# Designing a minibinder for a Berkelbacteria ribonuclease HI family protein

The target was a ribonuclease HI family protein from Berkelbacteria bacterium.

Target sequence: MRELFVYSDGGARGNPGPAGAGAVIVDDRGETLREVSQPLGTMTNNQAEYWAVILILEQVLDLLQTGYVVDRVDYRMDSQLIVEQLAGNYRVKNLGLKPLFERVRSLLARLLVPIEFSHIPRRLNTQADALANQAMDAVMAGANYHVPTL

Starting binder sequence: QSVFKSEDEVDKDLLYEQMREKYKEGGQKKTQDFAAELYEKRPGSNKLLNAYQILLRKLRKEYDNQ

Predicted complex (target, then binder):
């Protein structure tokens, strides 16, 4: 069984506030294959969480398009709400989140291997958390960055 | 008995035994707390996180569909 382990985190300093996305892709040998640290401008915590999912799923798809072979993707994040929404257990009614959720569904439709979304405690999500905080710091410092768009 | 065989290797059989005991004691929550304590001893260990995730999935299959 060859697996990819994906971790993401998104956050804001204020809700809404300066926001950032952090994520990593780890192979079954423990090697980090990809990292994301993306300043997002101003948005809510949940919007930042969804952007982290979008950005790292784009990296998963890119990795697979290079010929990387895996049997499944294990996706971990520390937001129970979003895990349940992505697993199909909760409906997404929020108008600010719904376009982001639909973008994730579009990316998932292109994924040709099984993916499982599961919750992990924040204490286990330290790599993604650090990358998200770096991105939030960049927003707060007025660094030059590109805001991703749907 | 330590689940860490070396700086970057994990004894998966021992980890499973210890996680299973925690799962029987207090389910997923107790097991996650245990894994977090181990991770604090080796912060950044992807091998620990990988093993934990695989083994937690195994435990959920064993106990969630009685």
């Amino acid at each position: 069984m060859r697996e990819l382990f994906v971790y993401s985190d998104g956050g804001a300093r204020g809700n809404p506030g300066p926001a950032g996305a952090g994520a990593v892709i780890v192979d079954d040998r423990g090697e980090t294959l990809r990292e994301v640290s993306q300043p997002l401008g101003t948005m809510t915590n949940n919007q930042a969480e969804y952007w982290a999912v979008i950005l790292i799923l784009e990296q998963v798809l890119d990795l697979l398009q290079t010929g990387y072979v895996v049997d499944r993707v294990d996706y971990r994040m520390d937001s129970q709400l979003i895990v349940e929404q992505l697993a199909g257990n909760y409906r997404v009614k929020n108008l600010g989140l719904k376009p982001l959720f639909e973008r994730v569904r579009s990316l998932l439709a292109r994924l040709l291997v099984p993916i499982e979304f599961s919750h992990i405690p924040r204490r286990l999500n330290t790599q993604a958390d650090a990358l998200a905080n770096q991105a939030m710091d960049a927003v707060m410092a007025g660094a030059n960055y590109h805001v991703p768009t749907l | 008995q330590s689940v860490f065989k070396s700086e970057d290797e994990v004894d998966k059989d021992l980890l499973y035994e210890q996680m299973r005991e925690k799962y029987k004691e207090g389910g997923q929550k107790k097991t996650q707390d245990f894994a977090a304590e181990l991770y604090e001893k080796r912060p950044g260990s992807n091998k620990l996180l990988n093993a934990y995730q695989i083994l937690l999935r195994k435990l959920r299959k064993e106990y969630d569909n009685q």

All structures and effects on binding described here were computed, and none was measured in an experiment.

## Around the target's Pro121 and Gly30

The variant with binder Gln32 to Glu and Lys47 to Leu was predicted to bind the target better than the starting design. Position 32, in the binder's second helix, lay against target Pro121 before and after. Position 47, in the third helix, only grazed target Arg29 and Gly30. Removing a positive charge near an arginine may have helped, but neither replacement could be credited alone. This variant became the reference, the best design so far and the base for further replacements.

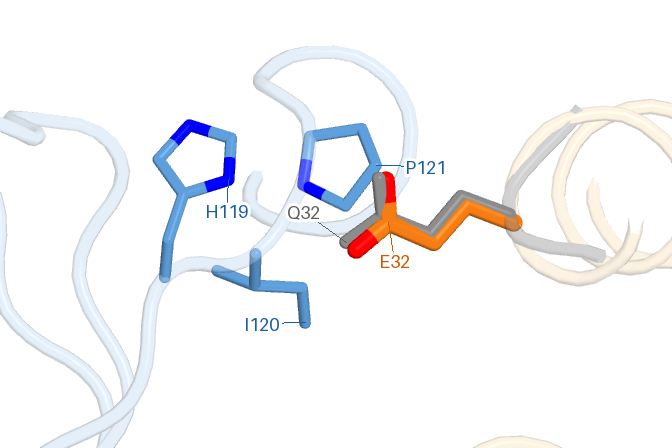
Binder Gln32 to Glu near target His119, Ile120 and Pro121, with the old side chain gray, the new one orange and target residues blue. Each close-up shows one of several predicted models, with close polar atoms joined by dashes; only those that persist from model to model count as bonds in the text.

With binder Leu47 to Lys, the predicted hold on the target was much weaker, and the binder could no longer be placed reliably. Leucine's faint contact with target Arg29 and Gly30 did not explain so large an effect. Leu47 stayed.

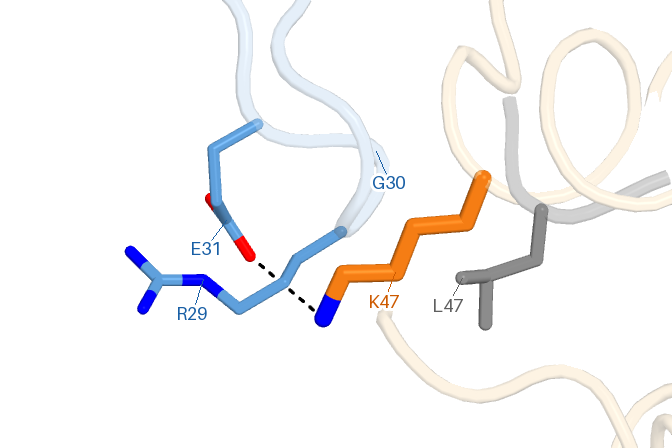
Binder Leu47 to Lys beside target Arg29, Gly30 and Glu31.

Changing binder Asn46 to Leu was expected to lower affinity sharply. The asparagine, in helix 3, had rested on target Val26 and Gly30 while hydrogen bonding to the Gly30 backbone and to Gln127. Leucine is similar in size but its side chain cannot make those bonds, which may be why no dependable complex emerged.

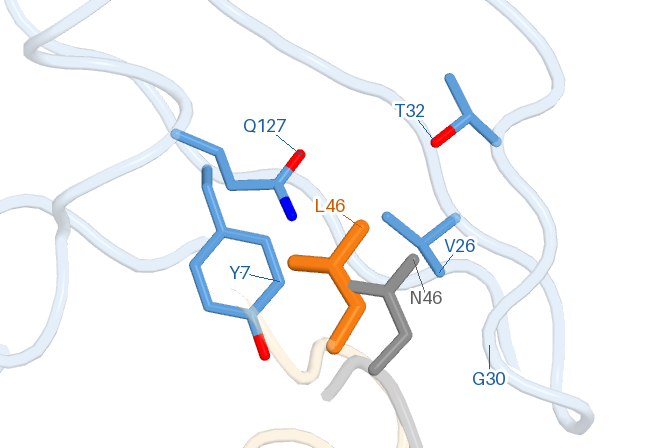
Binder Asn46 to Leu among target Val26, Gly30, Thr32 and Gln127.

For predicted binding, binder Glu32 to Met together with Leu47 to His was highly detrimental. These replacements altered the contact with target Pro121 and the light touch on the Arg29 loop at once. The binder's position became uncertain, and the blame could not be divided.

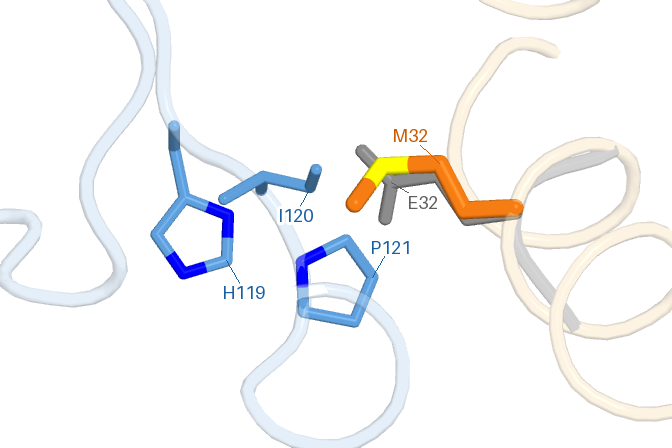
Binder Glu32 to Met near target His119, Ile120 and Pro121, with the variant laid onto the reference's pose.

## Helix 3 and the neighboring helix 2

The binder's Leu56 to Val variant was predicted to bind far worse, with no trustworthy placement. Leu56 had made no consistent contact with the target, so the interface offered no explanation. Valine branches close to the backbone and suits helices poorly, so it may have unsettled helix 3.

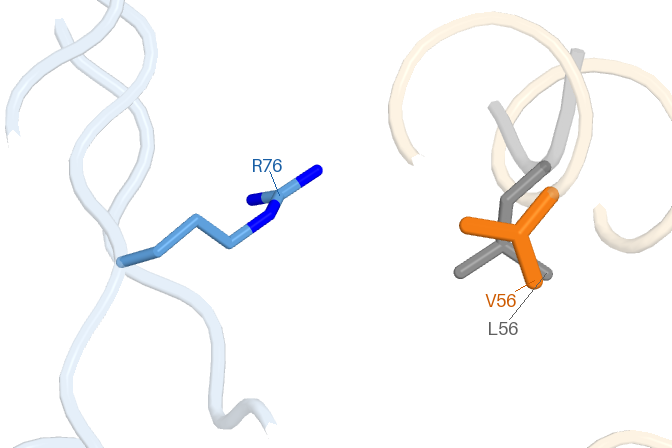
Binder Leu56 to Val near target Arg76.

In the variant with binder Glu32 to Gln and Ala35 to Gly, the modelled hold was far weaker and the docking unclear. The first replacement restored the starting residue beside target Pro121, and the second removed a methyl group that had brushed target Leu124. Glycine could also have loosened helix 2, though its effect was not isolated.

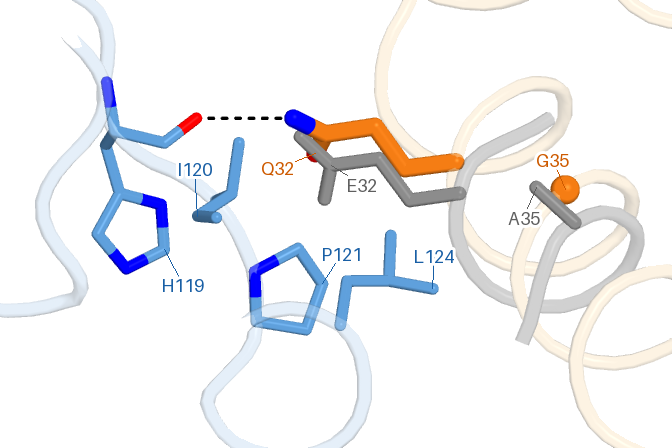
Binder Glu32 to Gln and Ala35 to Gly, with target His119, Ile120, Pro121 and Leu124.

After binder Leu49 to Thr and Arg57 to Lys, computed affinity fell steeply, leaving no credible complex. Leu49 had nestled against target Tyr7 and Leu124, while Arg57 had formed salt bridges with target Glu3 and Asp74. Threonine offers less hydrophobic surface, and lysine keeps the charge without arginine's broad hydrogen-bonding tip. Either could have mattered.

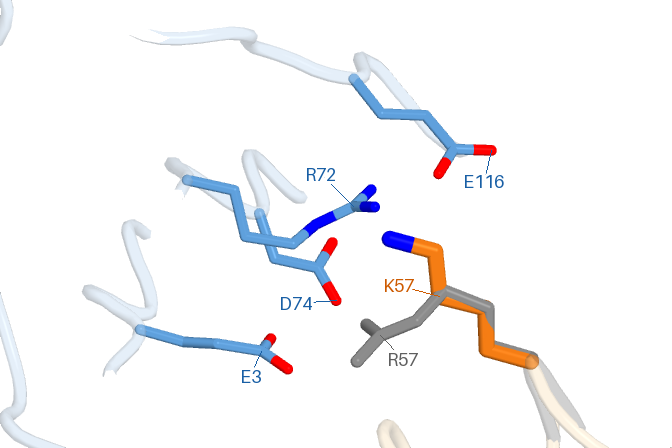
Binder Arg57 to Lys near target Glu3, Arg72, Asp74 and Glu116, with the variant superimposed on the reference's pose.

Binder Asn50 to Val was beneficial for predicted binding. The asparagine had touched target Phe5 and hydrogen bonded to the backbone of Asp27. Valine gave up that bond and sat against both Phe5 and Asp28. A compact hydrophobic group apparently suited the aromatic ring better than a polar amide did, and the variant became the new reference.

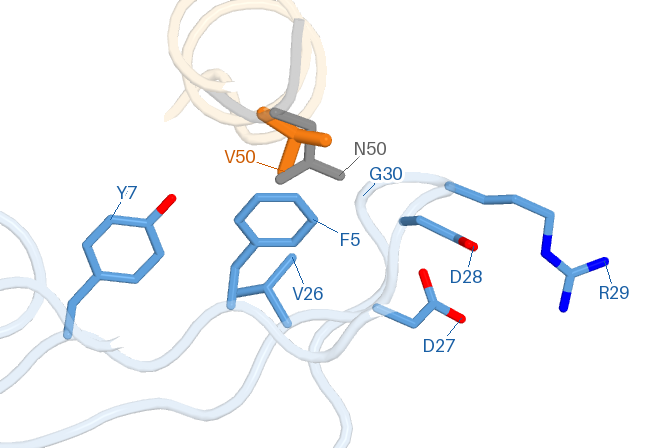
Binder Asn50 to Val beside target Phe5, Asp27 and Asp28.

## The target's Pro121, Arg123 and Phe5

The variant combining binder Thr31 to Ala and Glu32 to Ala was predicted to bind much worse, and its orientation was unresolved. Thr31 had no lasting target contact, whereas Glu32 had leaned on target Pro121. Shortening Glu32 was a plausible cause, but an effect of Thr31 on the binder's own fold remained possible.

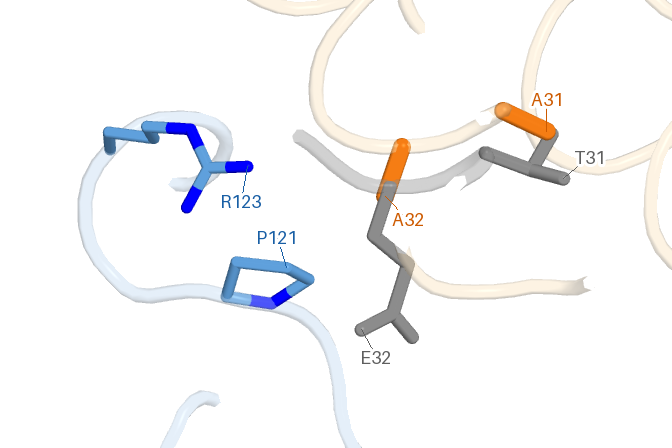
Binder Thr31 to Ala and Glu32 to Ala near target Pro121 and Arg123.

With binder Glu37 to Arg and Glu40 to Asp, the predicted hold was weaker. Position 37 still only skimmed target Arg123, and Asp40 kept the salt bridge to it, but binder Ala36 lost contact with target Leu124. The new positive charge or the shorter acid may have shifted helix 2.

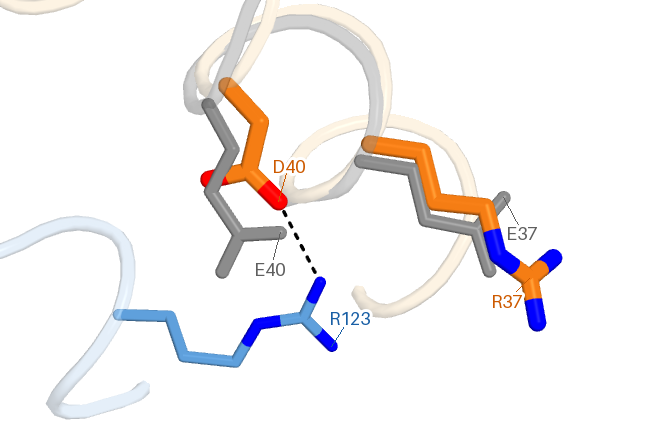
Binder Glu37 to Arg and Glu40 to Asp beside target Arg123.

Replacing binder Val50 with Leu was expected to reduce affinity greatly. Leucine still met target Phe5 and Asp28, but binder Gln53 lost its own contact with Phe5. The larger side chain probably crowded this spot, suggesting that size mattered here as well as hydrophobicity.

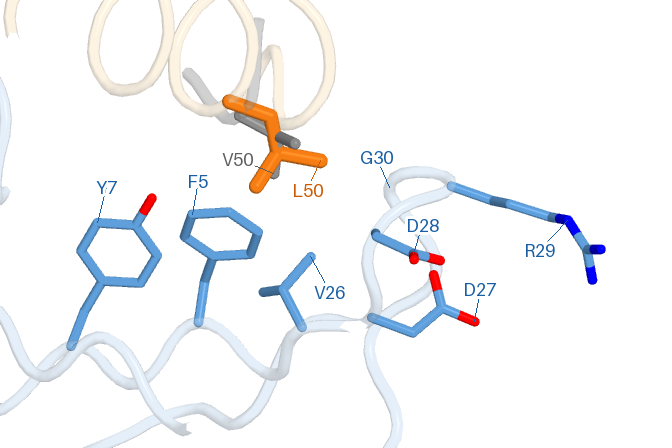
Binder Val50 to Leu beside target Phe5, Asp27 and Asp28.

Binder Ala36 to Asp with Glu37 to Tyr was strongly detrimental in the prediction, and no convincing arrangement was found. Ala36 had fitted against target Arg123 and Leu124, while Glu37 had hardly reached Arg123. Pressing a charged group against Leu124 may have been costly, although the tyrosine could also have contributed.

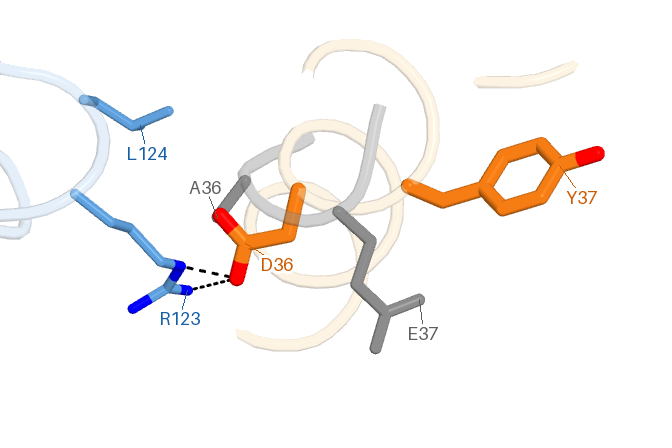
Binder Ala36 to Asp and Glu37 to Tyr, with target Arg123 and Leu124.

The variant with binder Glu32 to Asp and Glu40 to Gln was predicted to bind worse. Asp32 still touched target Pro121. Gln40 lost the salt bridge to target Arg123, but binder Asp33 formed one instead. Binder Gln53 also switched its hydrogen bond from target Tyr7 to Arg76, hinting at a wider shift that could not be assigned to either replacement.

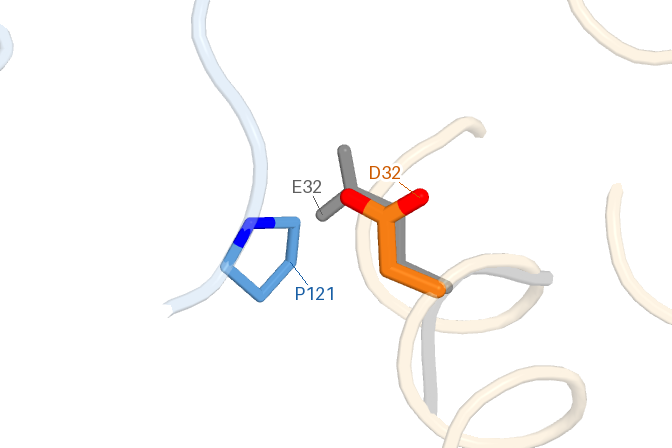
Binder Glu32 to Asp beside target Pro121.

## Helix 3 across the target's strands

In the binder's Arg57 to Trp variant, the computed hold was much weaker, with no well-defined binding position. Arginine had bridged target Glu3 and Asp74 despite the like charge of nearby Arg72. Bulky, neutral tryptophan cannot form those salt bridges, so this acidic pair likely needed a positive partner.

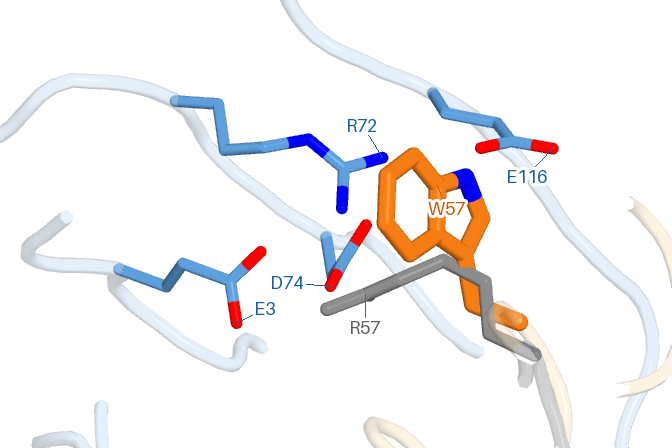
Binder Arg57 to Trp near target Glu3, Arg72, Asp74 and Glu116.

Following binder Asn46 to Arg and Tyr52 to Trp, predicted affinity dropped heavily and the placement became doubtful. Asn46 had hydrogen bonded to the target's Gly30 backbone, Thr32 and Gln127, and Tyr52 had covered target Leu124. Both new side chains were larger and may not have fitted. The result agreed with the earlier sensitivity of position 46, without clearing the tryptophan.

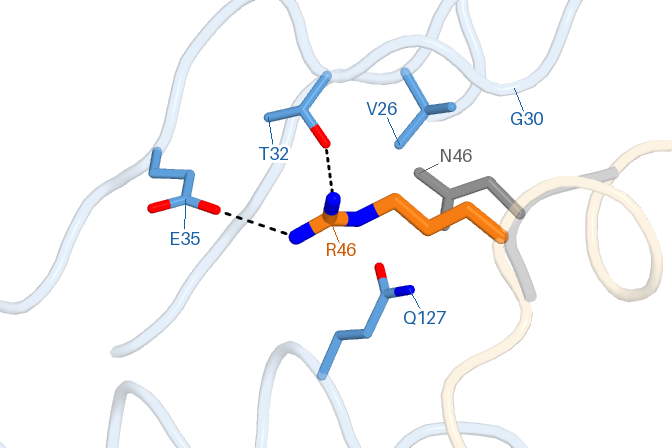
Binder Asn46 to Arg among target Val26, Gly30, Thr32 and Gln127.

For modelled binding, binder Leu49 to Thr with Ile54 to Leu was very detrimental, giving no reliable complex. The old residues had made hydrophobic contacts, Leu49 with target Tyr7 and Leu124, and Ile54 with target Phe5. Both variants containing Thr49 had fared badly, which cast suspicion on it, but each carried a second replacement.

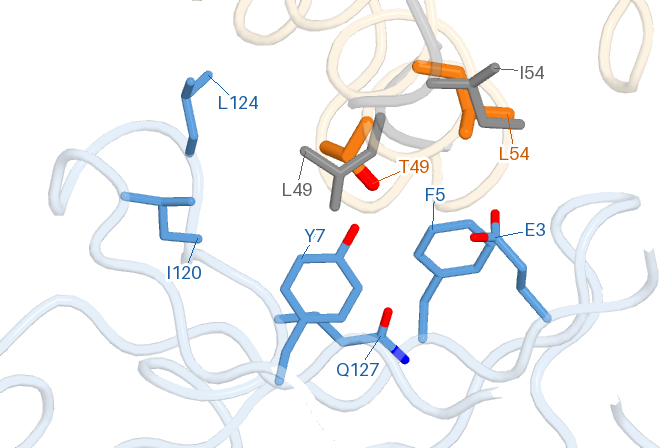
Binder Leu49 to Thr and Ile54 to Leu, with target Phe5, Tyr7 and Leu124.

## The target's Arg123 and Arg76

The binder's Glu40 to Lys variant was predicted to bind about as well as the reference. Lysine lost the salt bridge to target Arg123, and binder Ala36 slipped off target Leu124. However, binder Asp33 paired with Arg123, perhaps compensating. The Glu40 bridge thus seemed dispensable, though the reference was kept unchanged.

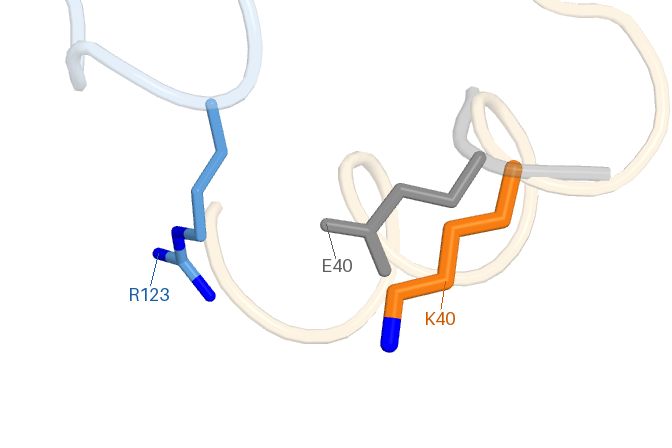
Binder Glu40 to Lys near target Arg123.

With binder Leu47 to Lys and Gln53 to Asn, the predicted hold was stronger. Lys47 only grazed target Arg29 and Gly30. The shorter Asn53 kept the hydrogen bond to target Tyr7 and the contacts with Phe5 and Arg76, though it packed less against Tyr7. Lys47 had been harmful earlier, so Asn53 may have supplied the gain, but the reference had also acquired Val50 since then. Both replacements were carried forward.

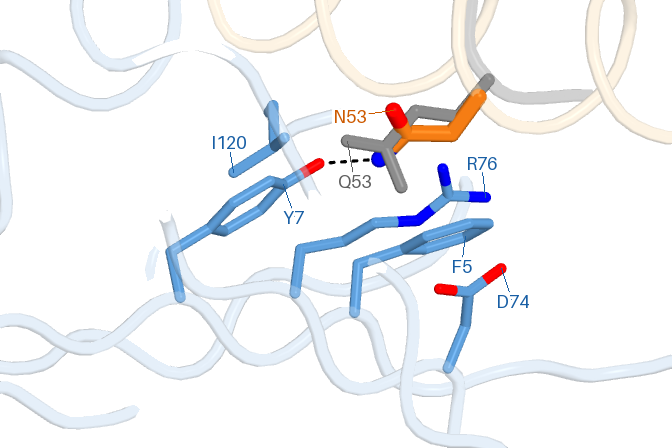
Binder Gln53 to Asn among target Phe5, Tyr7, Asp74 and Arg76.

Changing binder Leu56 to Glu was expected to increase affinity. Leucine had scarcely reached target Arg76, whereas glutamate formed a salt bridge with it. Binder Asn53 gained a backbone-mediated hydrogen bond with Arg76, and binder Asp33 paired with target Arg123. These gains apparently outweighed binder Arg60 coming close to the like charge of Arg76, and Glu56 was kept.

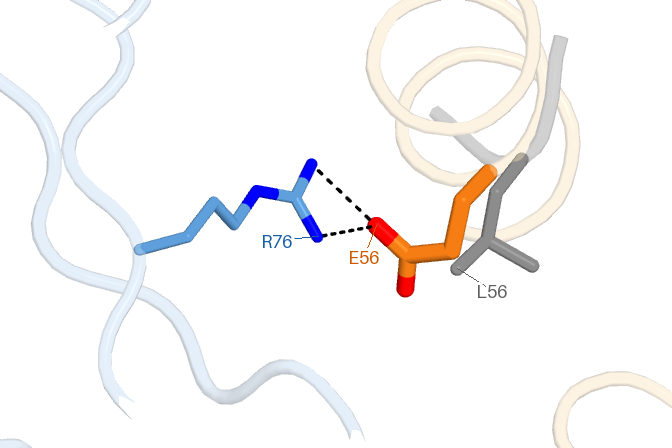
Binder Leu56 to Glu beside target Arg76.

## What this target wants from a binder

The best design overall differed from the start by Gln32 to Glu, Asn50 to Val, Gln53 to Asn and Leu56 to Glu, with position 47 back at lysine. It was predicted to bind far better than the starting design, with a confidently modelled interface.

Final binder sequence: QSVFKSEDEVDKDLLYEQMREKYKEGGQKKTEDFAAELYEKRPGSNKLLVAYNILERKLRKEYDNQ

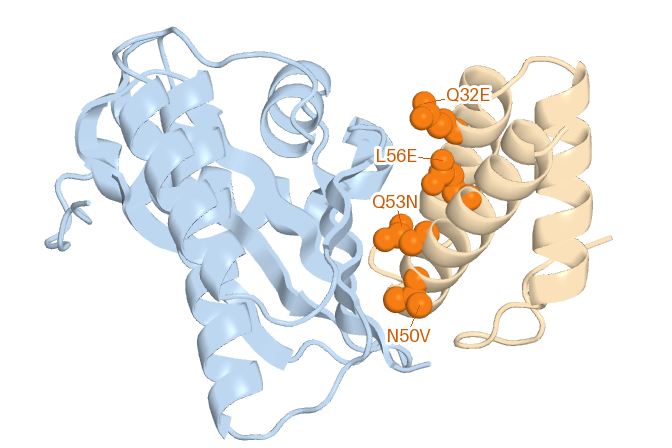
The final complex, with the target pale blue, the binder pale orange and side chains that differ from the start as orange spheres.

The predictions favored a closely fitted hydrophobic center on binder helix 3. Val50 and Ile54 met target Phe5, Leu49 met Tyr7 and Leu124, and Tyr52 also covered Leu124. Of these, only position 50 was varied alone, and valine surpassed both asparagine and leucine.

Around that center, they favored matched polar partners: binder Asn46 for the target's Gly30 backbone, Thr32 and Gln127, Glu56 for target Arg76, and Arg57 for target Glu3 and Asp74. The evidence for Asn53 at target Tyr7 came only from a paired replacement, as did that for helix 2's Glu32 at target His119 and Pro121 and its small Ala36 at Arg123. Either binder Asp33 or Glu40 seemed able to supply an acid for Arg123.

The predictions argued against leucine at binder position 46 or 50, valine at 56 and tryptophan at 57. More tentatively, they disfavored threonine at 49, glycine at 35 and aspartate at 36.